# Antibody Fv mutants against the nitrite reductase (NADH) small subunit

The target was the nitrite reductase (NADH) small subunit from Actinomycetes: MTVLNDVQVWTTACAYDRLIPGRGVGVLLDDGTQAALFRLDDGSVHAVGNIDPFSGAAVLSRGIVGDRGGRATVQSPLLKQAFALDDGSCLDDPRVSVPVYQVRVTPEGEIQIAA

The starting Fv, numbered sequentially along each chain, was: VH: QVQLVQSGAEVKKPGSSVKVSCKASGGIISRLAISWVRQAPGQGLEWMGWILQILDASNYAQKFQGRVIITADESSNTAYMELNSLKSEDTAVYYCAKAKERDDDGDYSVPGEPLDIWGQGTMVTVSS VL: DIVLTQTPLSLPVSLGDQASISCRSSQSIVFSNGDTLFHWYLQKPGQSPKLLIYKVSNRFSGVPDRFSGSGSGTDFTLKISRVEAEDLGVYFCSQASPKLELTFGAGTKLELK

Backbone model:
């Protein structure tokens, strides 16, 4: 049975090997959503919303990748709030989060993001 | 030490546009968060917007949204503020000012930090 | 939109007086990380504004220790312990919101009686 109404749209972001560990890139998804895509030192890839929910600026892809309490984070380059890459929660204000998007690496080595 | 030098005074007619320049020395314009602030004669300070080119980020005061364009040109080390559809109430001194670097990170200045270096101001007079 | 209300708007003094200027924000401006992006500027006649106090209480480089800032939440104060002639001019408070939108108070003119 095919479920046509639950089709997930994957956007090709970049080649996996072109993404620098510890750095992010901004990705414009097909629906106009701006995502921030990161590759970590352990080889994992993560995508969160690119909009800093405090400032409203689309700058999280330019943030500082780090670690707090064993959780990978990105820190806003403007106000320094940290967001966990696994669930999008703000470690500095538990009432705030960013969206988290699914990511995959294709057999051809391309990173793809689903909104 | 960073210095900001602005273009000279201008006299404009209503409905026209003005573009004020702000040249940096002692620093790289793309790493400076540059705010534009105006002051009408005998009045207080009014923030118009800021740009931080290295992060491709900007923000405008709601009052000026759609009339102001703030840009920076790294090759000339100059920021610009263009104000369109001028009215007599736009008569003011226009300042550029840079935000201070954070105490714990001096790679670029951050908007929201205080404005520590100001240009000399540019008088724009709008009259018919 | 955050509104800063300064009082008084005019403060006549004699040299050597203590001066106190109040600035009140329409809502709390303390960030979740504890920072308060609240600053004081002095504009002397015919000059550009100059930074005086930043983040509530920090004196900027070269600012004499007769200037002190204090406050929290919505209420902020600038004090001058002994006014000198070079202190005359207009004092502005300012703030940056979490969205990094700046506003200024209307100014307080410190002038001789």
């Amino acid at each position: 049975m095919t479920v046509l109404n639950d089709v997930q749209v994957w956007t090709t972001a970049c080649a996996y090997d072109r993404l620098i560990p510890g750095r992010g890139v901004g990705v414009l998804l097909d629906d106009g959503t701006q995502a921030a895509l990161f590759r970590l030192d352990d080889g994992s890839v993560h995508a969160v919303g690119n909009i800093d929910p405090f400032s409203g600026a689309a700058v999280l892809s330019r943030g500082i990748v780090g670690d707090r309490g064993g959780r990978a984070t990105v820190q806003s380059p403007l106000l320094k709030q940290a967001f966990a890459l696994d669930d999008g929660s703000c470690l500095d204000d538990p009432r705030v989060s960013v969206p988290v998007y699914q990511v995959r690496v294709t057999p051809e080595g391309e990173i793809q993001i689903a909104a | 030490q960073v210095q900001l030098v602005q273009s000279g005074a201008e006299v404009k007619k209503p409905g026209s546009s003005v573009k004020v320049s702000c040249k940096a020395s002692g620093g790289i314009i793309s790493r400076l968060a540059i705010s534009w602030v105006r002051q009408a004669p005998g009045q207080g300070l009014e923030w118009m917007g800021w740009i931080l080119q290295i992060l491709d980020a900007s923000n405008y005061a709601q009052k000026f949204q759609g009339r102001v364009i703030i840009t920076a040109d790294e090759s000339s080390n100059t920021a610009y503020m263009e104000l369109n559809s001028l009215k007599s109430e736009d008569t003011a001194v226009y300042y550029c000012a840079k935000a201070k670097e954070r105490d714990d990170d001096g790679d670029y200045s951050v908007p929201g930090e205080p404005l520590d270096i100001w240009g000399q101001g540019t008088m724009v007079t709008v009259s018919s | 939109d955050i509104v800063l209300t300064q009082t008084p708007l005019s403060l006549p003094v004699s040299l050597g007086d203590q001066a106190s200027i109040s600035c009140r924000s329409s809502q709390s401006i303390v960030f979740s990380n504890g920072d308060t992006l609240f600053h004081w500027y002095l504009q002397k006649p015919g000059q550009s504004p100059k930074l005086l106090i930043y983040k509530v209480s920090n004196r900027f480089s070269g600012v004499p220790d007769r200037f002190s800032g204090s406050g929290s939440g919505t209420d902020f104060t600038l004090k001058i312990s002994r006014v000198e002639a070079e202190d005359l001019g207009v004092y502005f408070c300012s703030q940056a919101s979490p969205k990094l939108e700046l506003t200024f108070g209307a100014g307080t003119k410190l002038e001789l009686k």

All structures were predicted, and every binding outcome was computed from them rather than measured.

## VH L52N/I54L/D56E with VL L100N

VH Leu52 grazed target Leu78, VH Ile54 made a backbone hydrogen bond to target Arg62, and VH Asp56 grazed that arginine. VL Leu100 rested against target Ser55, Leu78 and Leu79. Together, these changes compromised the predicted affinity. The mutant could not be placed reliably, possibly because polar asparagines suited the target's leucines poorly.

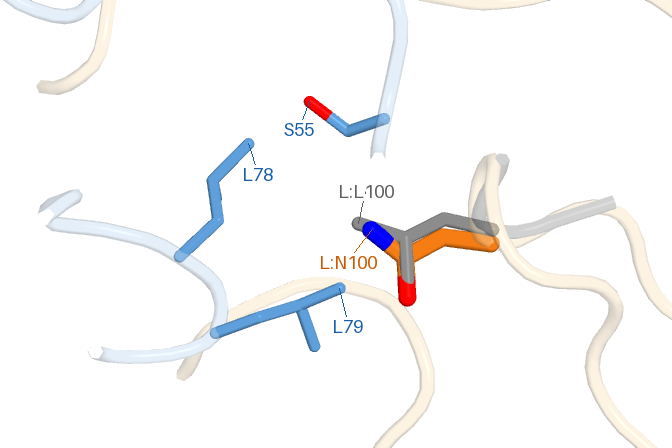
VL L100N overlaid on the earlier pose near target Ser55, Leu78 and Leu79, with the old side chain gray, the new one orange and target residues blue. Here and below, any dashes link polar atoms that lie close in one sampled model; the discussion ignores those that don't recur across predictions.

## VH L55M with VL S32R

VH Leu55 contacted target Arg62, Pro77 and Leu78, with a backbone hydrogen bond to Arg62, while VL Ser32 met target Asp93. The pair was a setback for predicted binding. No dependable pose emerged, so there was no evidence that the new arginine paired with target Asp93.

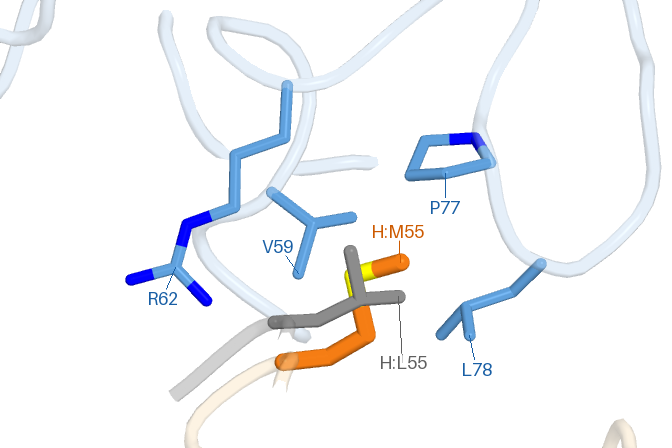
VH L55M with target Val59, Arg62, Pro77 and Leu78.

## VH L55N with VL L100F

VH Leu55 and VL Leu100 both leaned on target Leu78. This mutant's modelled binding was weaker than the incumbent's. Its pose was uncertain, and either lost hydrophobic contact or a bulky ring could have been responsible.

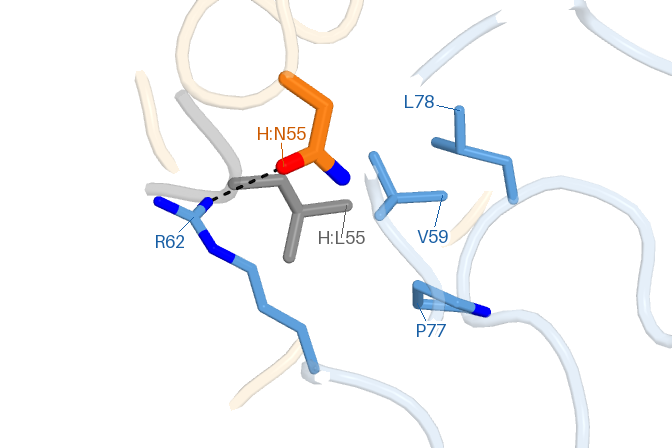
VH L55N with target Val59, Arg62, Pro77 and Leu78.

## VL K99P

VL Lys99, in CDR-L3, lay against target Ser55. The mutant's predicted binding was judged better, and it became the incumbent. The proline only brushed target Pro53, Phe54, Ser55 and Gly56, but neighbouring VL Pro98 gained contact with Phe54. Proline restricts the backbone and may have held the loop in a suitable shape. VH Arg102 also no longer sat near the like charge of target Lys80, although VH Ile54 lost its hydrogen bond and VH Leu55 its packing with target Arg62.

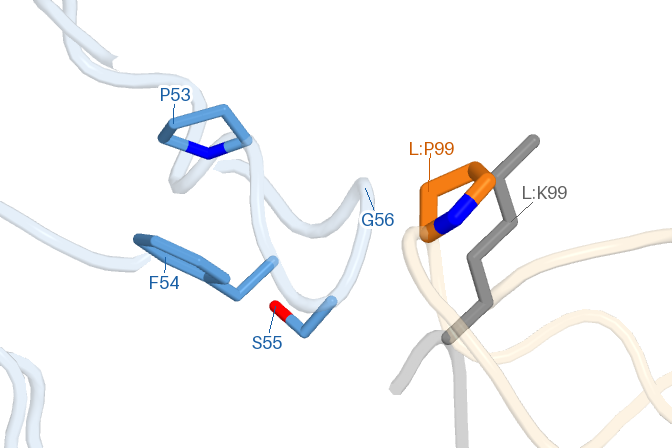
VL K99P with target Pro53, Phe54, Ser55 and Gly56.

## VH I54S with VL S32R/P98A/P99A

VH Ile54 now only skimmed target Arg62, VL Ser32 met target Asp93, and VL Pro98 and Pro99 faced target Phe54. In the model, these changes left the binder far worse at binding. No reliable pose was found, perhaps because losing both prolines loosened CDR-L3.

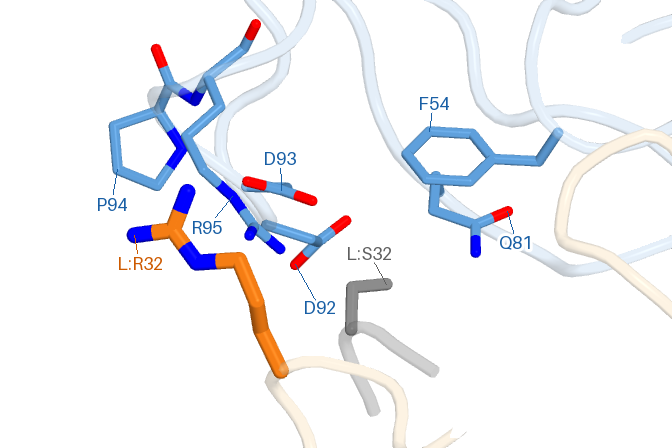
VL S32R overlaid on the earlier pose near target Phe54, Gln81, Asp93 and Arg95.

## VH L55I/D56W

VH Leu55 contacted target Pro77 and Leu78 and hydrogen-bonded through the backbone to target Arg62, with which VH Asp56 now formed a salt bridge. The changes lowered the computed affinity. The isoleucine retained only Leu78, and the tryptophan lay against Arg62 without offering a countercharge. Losing the polar links to this arginine was a plausible cause.

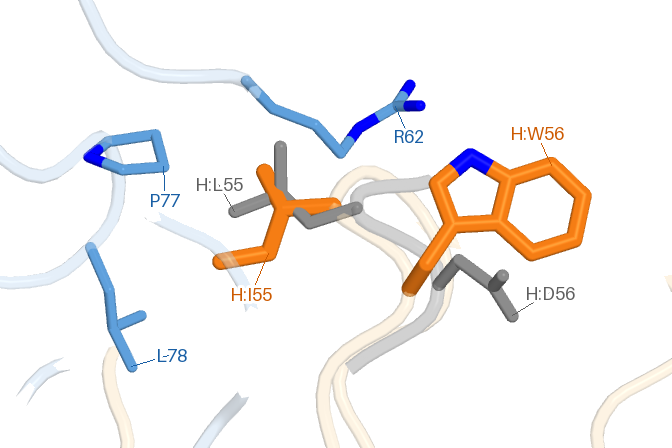
VH L55I/D56W with target Arg62, Pro77 and Leu78.

## VH L55I/Y108H

VH Leu55 touched target Pro77, and VH Tyr108 in CDR-H3 hydrogen-bonded to that proline's backbone. The combination was unfavorable for predicted binding. The isoleucine kept the Arg62 bond and Leu78 contact on the target but again missed Pro77. The shorter histidine made no lasting contact, and the salt bridge from VH Asp105 to target Lys80 disappeared. Both new side chains may have lacked the reach to engage Pro77.

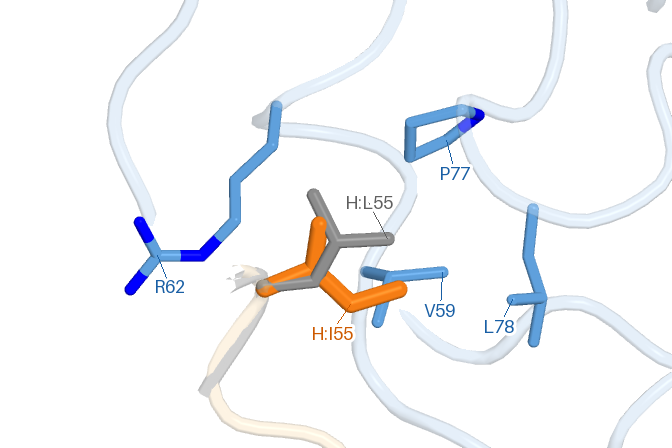
VH L55I with target Val59, Arg62, Pro77 and Leu78.

## VH L52R/A57D

VH Leu52 grazed target Leu78, and VH Ala57 grazed target Ala57 and Val59. Modelled binding was far weaker than the incumbent's. The pose was unresolved, but placing charges against this nonpolar surface probably carried a desolvation cost.

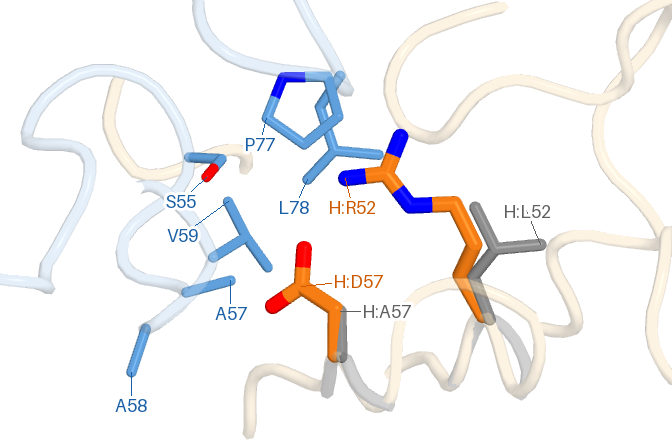
VH L52R/A57D overlaid on the earlier pose near target Ala57, Val59, Pro77 and Leu78.

## VH V110D with VL F31L

VH Val110 lightly touched target Leu78 and Leu79, and VL Phe31 rested on Leu79. The mutant's predicted binding was judged worse. The aspartate pressed against Leu78, a poor partner for a carboxylate, while the smaller leucine lost steady contact. VH Leu55 regained packing with target Arg62, but VH Arg102 returned to target Lys80, possibly adding repulsion.

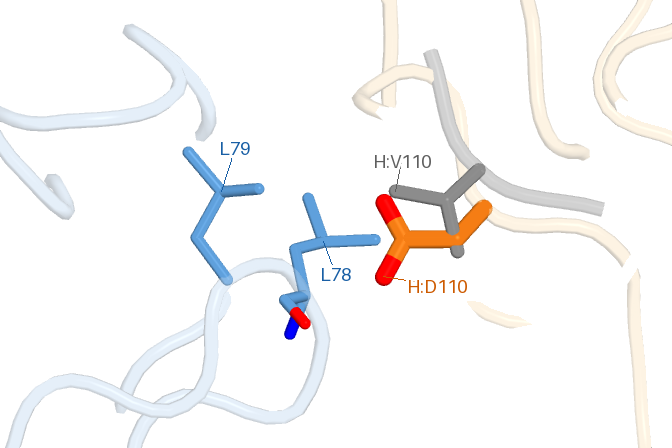
VH V110D with target Leu78 and Leu79.

## VL P99G/L100S

VL Pro99 skimmed the target's Pro53 to Gly56 loop. VL Leu100 contacted target Ser55 and Leu79 and shared a backbone hydrogen bond with target Phe54. In the model, the pair left the binder worse at binding. The glycine took over the Phe54 bond, but the serine made no stable contact. VH Trp50 gained target Ala57, while VL Ser32 lost target Asp93. Greater flexibility and less hydrophobic surface probably outweighed the gains.

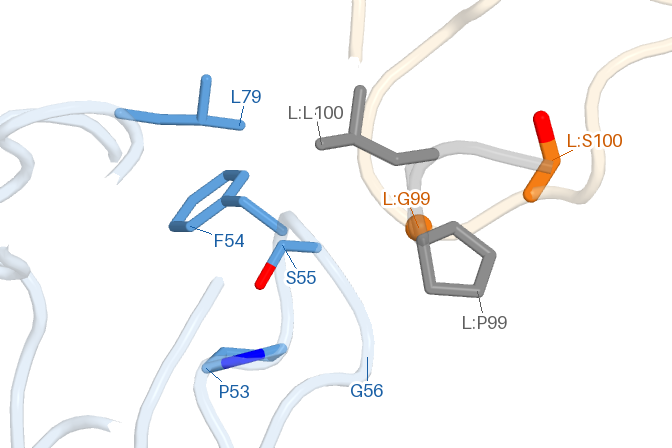
VL P99G/L100S with target Pro53 through Gly56 and Leu79.

## VH S58Y/D103E with VL L37Y/E101Q

VH Ser58 grazed target Ala57, whereas VH Asp103, VL Leu37 and VL Glu101 had no persistent contacts. The changes improved the predicted affinity, and all were carried forward. VH Tyr58 brushed target Gly56 and Ala57, VL Tyr37 brushed target Leu79, and the other two remained unengaged. VL Ser32 lost target Asp93. These light contacts did not clearly explain the gain.

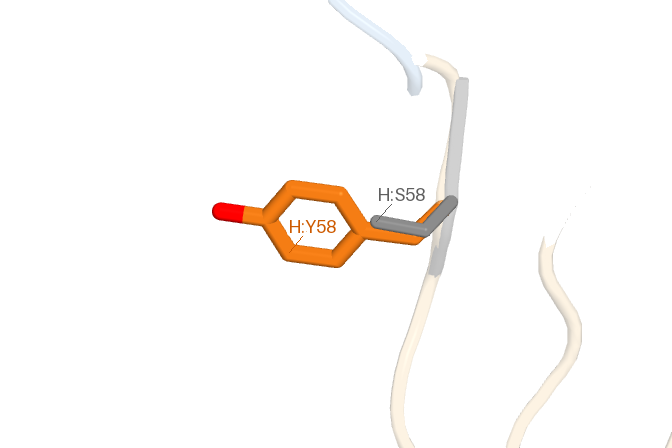
VH S58Y, with no target residue close enough to be drawn.

## VH L52I/Y58N/N59R with VL P99G

VH Leu52 grazed target Leu78, and VH Asn59 hydrogen-bonded to the backbone of target Ser55. VH Tyr58 and VL Pro99 both skimmed target Gly56. The set was a large setback for predicted binding. VH Ile52 and Asn58 disengaged, while VH Arg59 kept the Ser55 bond and reached Gly56. VL Gly99 bonded to the backbone of target Phe54, but VL Pro98 lost that residue. VH Arg102 bonded to the Leu78 backbone and approached target Lys80, which gained a salt bridge from VH Asp104. The added polar links apparently could not offset the lost packing or loop rigidity.

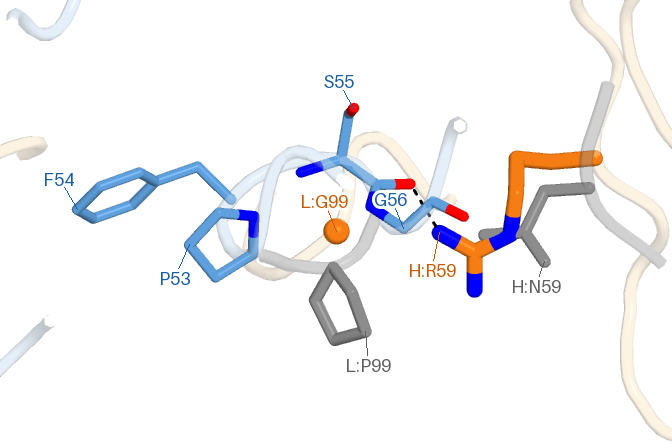
VH N59R and VL P99G with target Pro53, Phe54, Ser55 and Gly56.

## VH G112L with VL A96G

Neither VH Gly112 in CDR-H3 nor VL Ala96 in CDR-L3 consistently touched the target. The mutant's modelled binding was stronger than the incumbent's, and both changes were kept. The leucine met target Leu79, while the glycine remained out of contact. VH Trp50 gained target Ala57 and Leu78, and VH Val110 settled against Leu78. Fuller burial of the target's leucines probably outweighed the lost salt bridge between VH Asp105 and target Lys80, although neither change was tested alone.

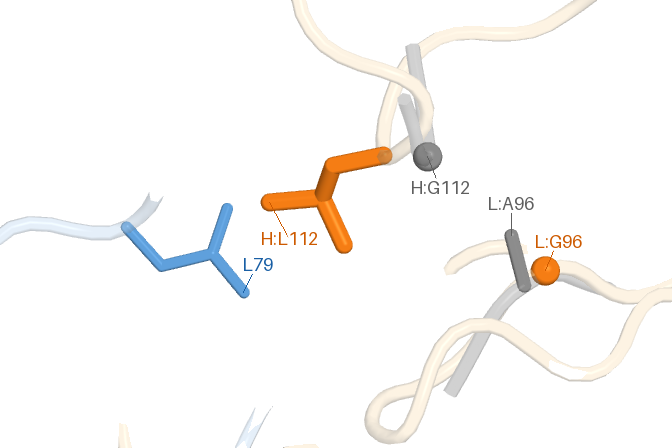
VH G112L and VL A96G with target Leu79.

## VH Y58L

VH Tyr58 lay at the interface edge, brushing target Gly56 and Ala57. The mutant's predicted binding was judged worse. Leucine made the same light contacts, so these did not account for the apparent preference for tyrosine.

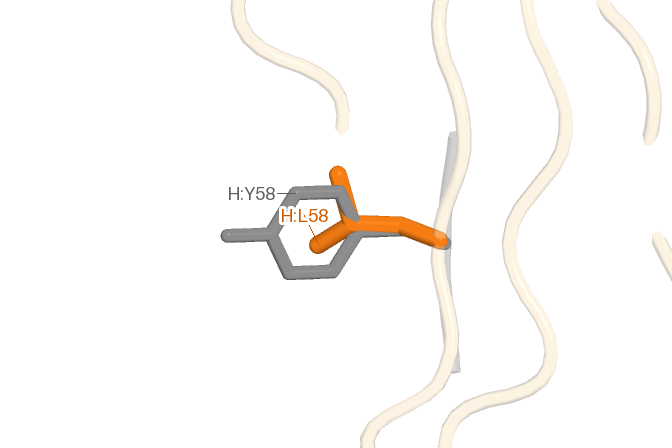
VH Y58L, with no target residue close enough to be drawn.

## VH D56V/R102G/L112W with VL P98T

VH Asp56 formed a salt bridge with target Arg62, and VH Arg102 had no steady partner. VH Leu112 contacted target Leu79, and VL Pro98 contacted target Phe54. In the model, these changes left the binder far worse at binding. No trustworthy pose emerged, and the lost charge, the added bulk or looser loops could each have contributed.

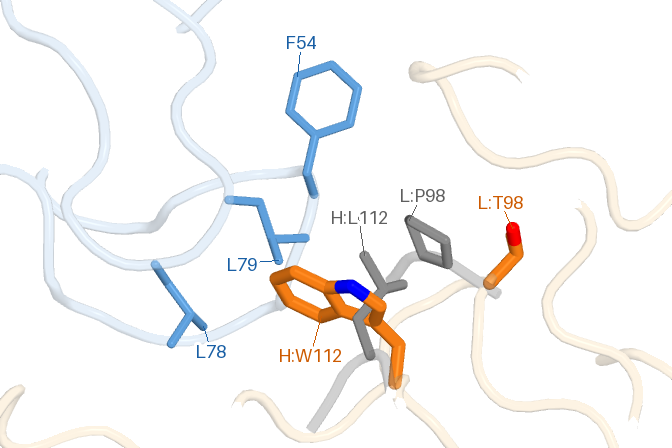
VH L112W and VL P98T overlaid on the earlier pose near target Phe54, Leu78 and Leu79.

## VL P98A

VL Pro98 rested against the ring of target Phe54. The change severely compromised the predicted affinity. Alanine still contacted Phe54, VL Phe31 gained target Leu79, and VL Ser32 hydrogen-bonded to target Gln81. The contacts therefore did not explain the loss, which suggested that proline mattered for loop shape.

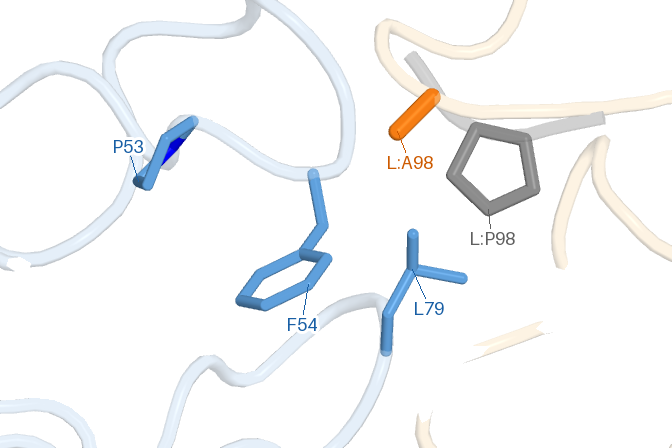
VL P98A with target Pro53, Phe54 and Leu79.

## VH L112V with VL P99N

VH Leu112 contacted target Leu79, and VL Pro99 skimmed the target's Pro53 to Gly56 loop. The pair was a major setback for predicted binding. The valine kept Leu79, and the asparagine formed a backbone hydrogen bond with target Phe54. VH Arg102 bonded to the backbone of target Leu78, but VH Trp50 and Pro111 lost their packing against that leucine, and VL Phe31 shifted from Phe54 to Leu79. The smaller side chain or the freer loop may have disturbed the hydrophobic fit.

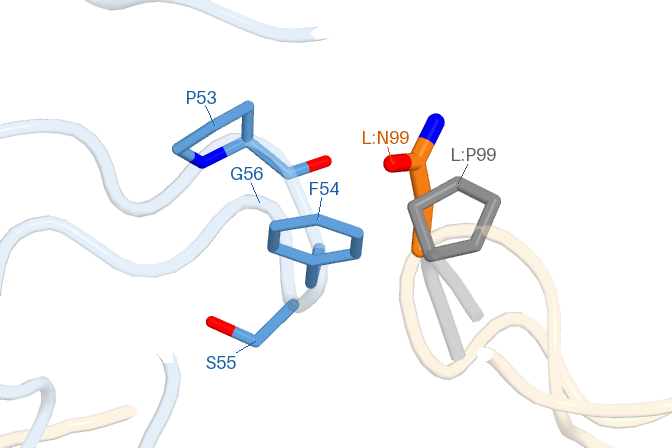
VL P99N with target Pro53, Phe54, Ser55 and Gly56.

## The resulting design

The best design carried VH S58Y/D103E/G112L and VL L37Y/A96G/K99P/E101Q. It was predicted to bind far better than the starting Fv, with moderate confidence in its modelled interface.

Its sequence was: VH: QVQLVQSGAEVKKPGSSVKVSCKASGGIISRLAISWVRQAPGQGLEWMGWILQILDAYNYAQKFQGRVIITADESSNTAYMELNSLKSEDTAVYYCAKAKEREDDGDYSVPLEPLDIWGQGTMVTVSS VL: DIVLTQTPLSLPVSLGDQASISCRSSQSIVFSNGDTYFHWYLQKPGQSPKLLIYKVSNRFSGVPDRFSGSGSGTDFTLKISRVEAEDLGVYFCSQGSPPLQLTFGAGTKLELK

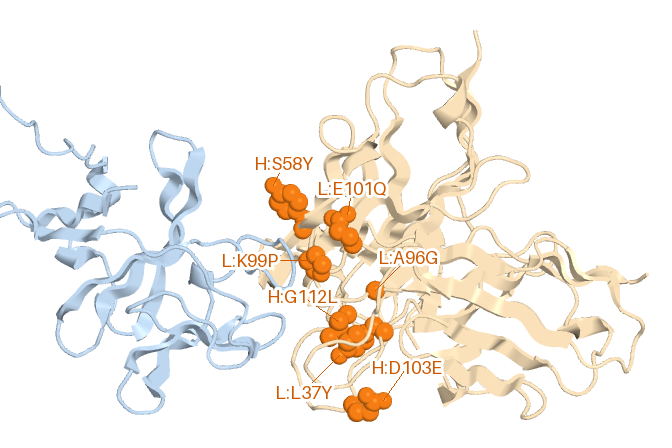
The final complex, with the target pale blue, the binder pale orange and side chains that differ from the start shown as orange spheres.

## What the predictions favored

The predictions favored hydrophobic cover over target Leu78 and Leu79, supplied by VH Trp50, Leu55, Val110, Pro111 and Leu112 and by VL Leu100. Beside target Phe54, they favored prolines at VL 98 and 99, each supported by a single change, with aromatic VL Phe31 alongside and tyrosine at the edge position VH 58. The retained polar anchors were acidic VH Asp56 and the VH Leu55 backbone at target Arg62, VH Asn59 at the target Ser55 backbone, and VH Tyr108 at the target Pro77 backbone.

The predictions argued against replacing either proline, substituting VH Leu55, removing the charge at VH 56, or placing polar or charged side chains against the target's leucines, although most of that evidence came from combined changes. Contacts with target Lys80 and Asp93 appeared dispensable, and extra hydrogen bonds did not rescue mutants that gave up a CDR-L3 proline.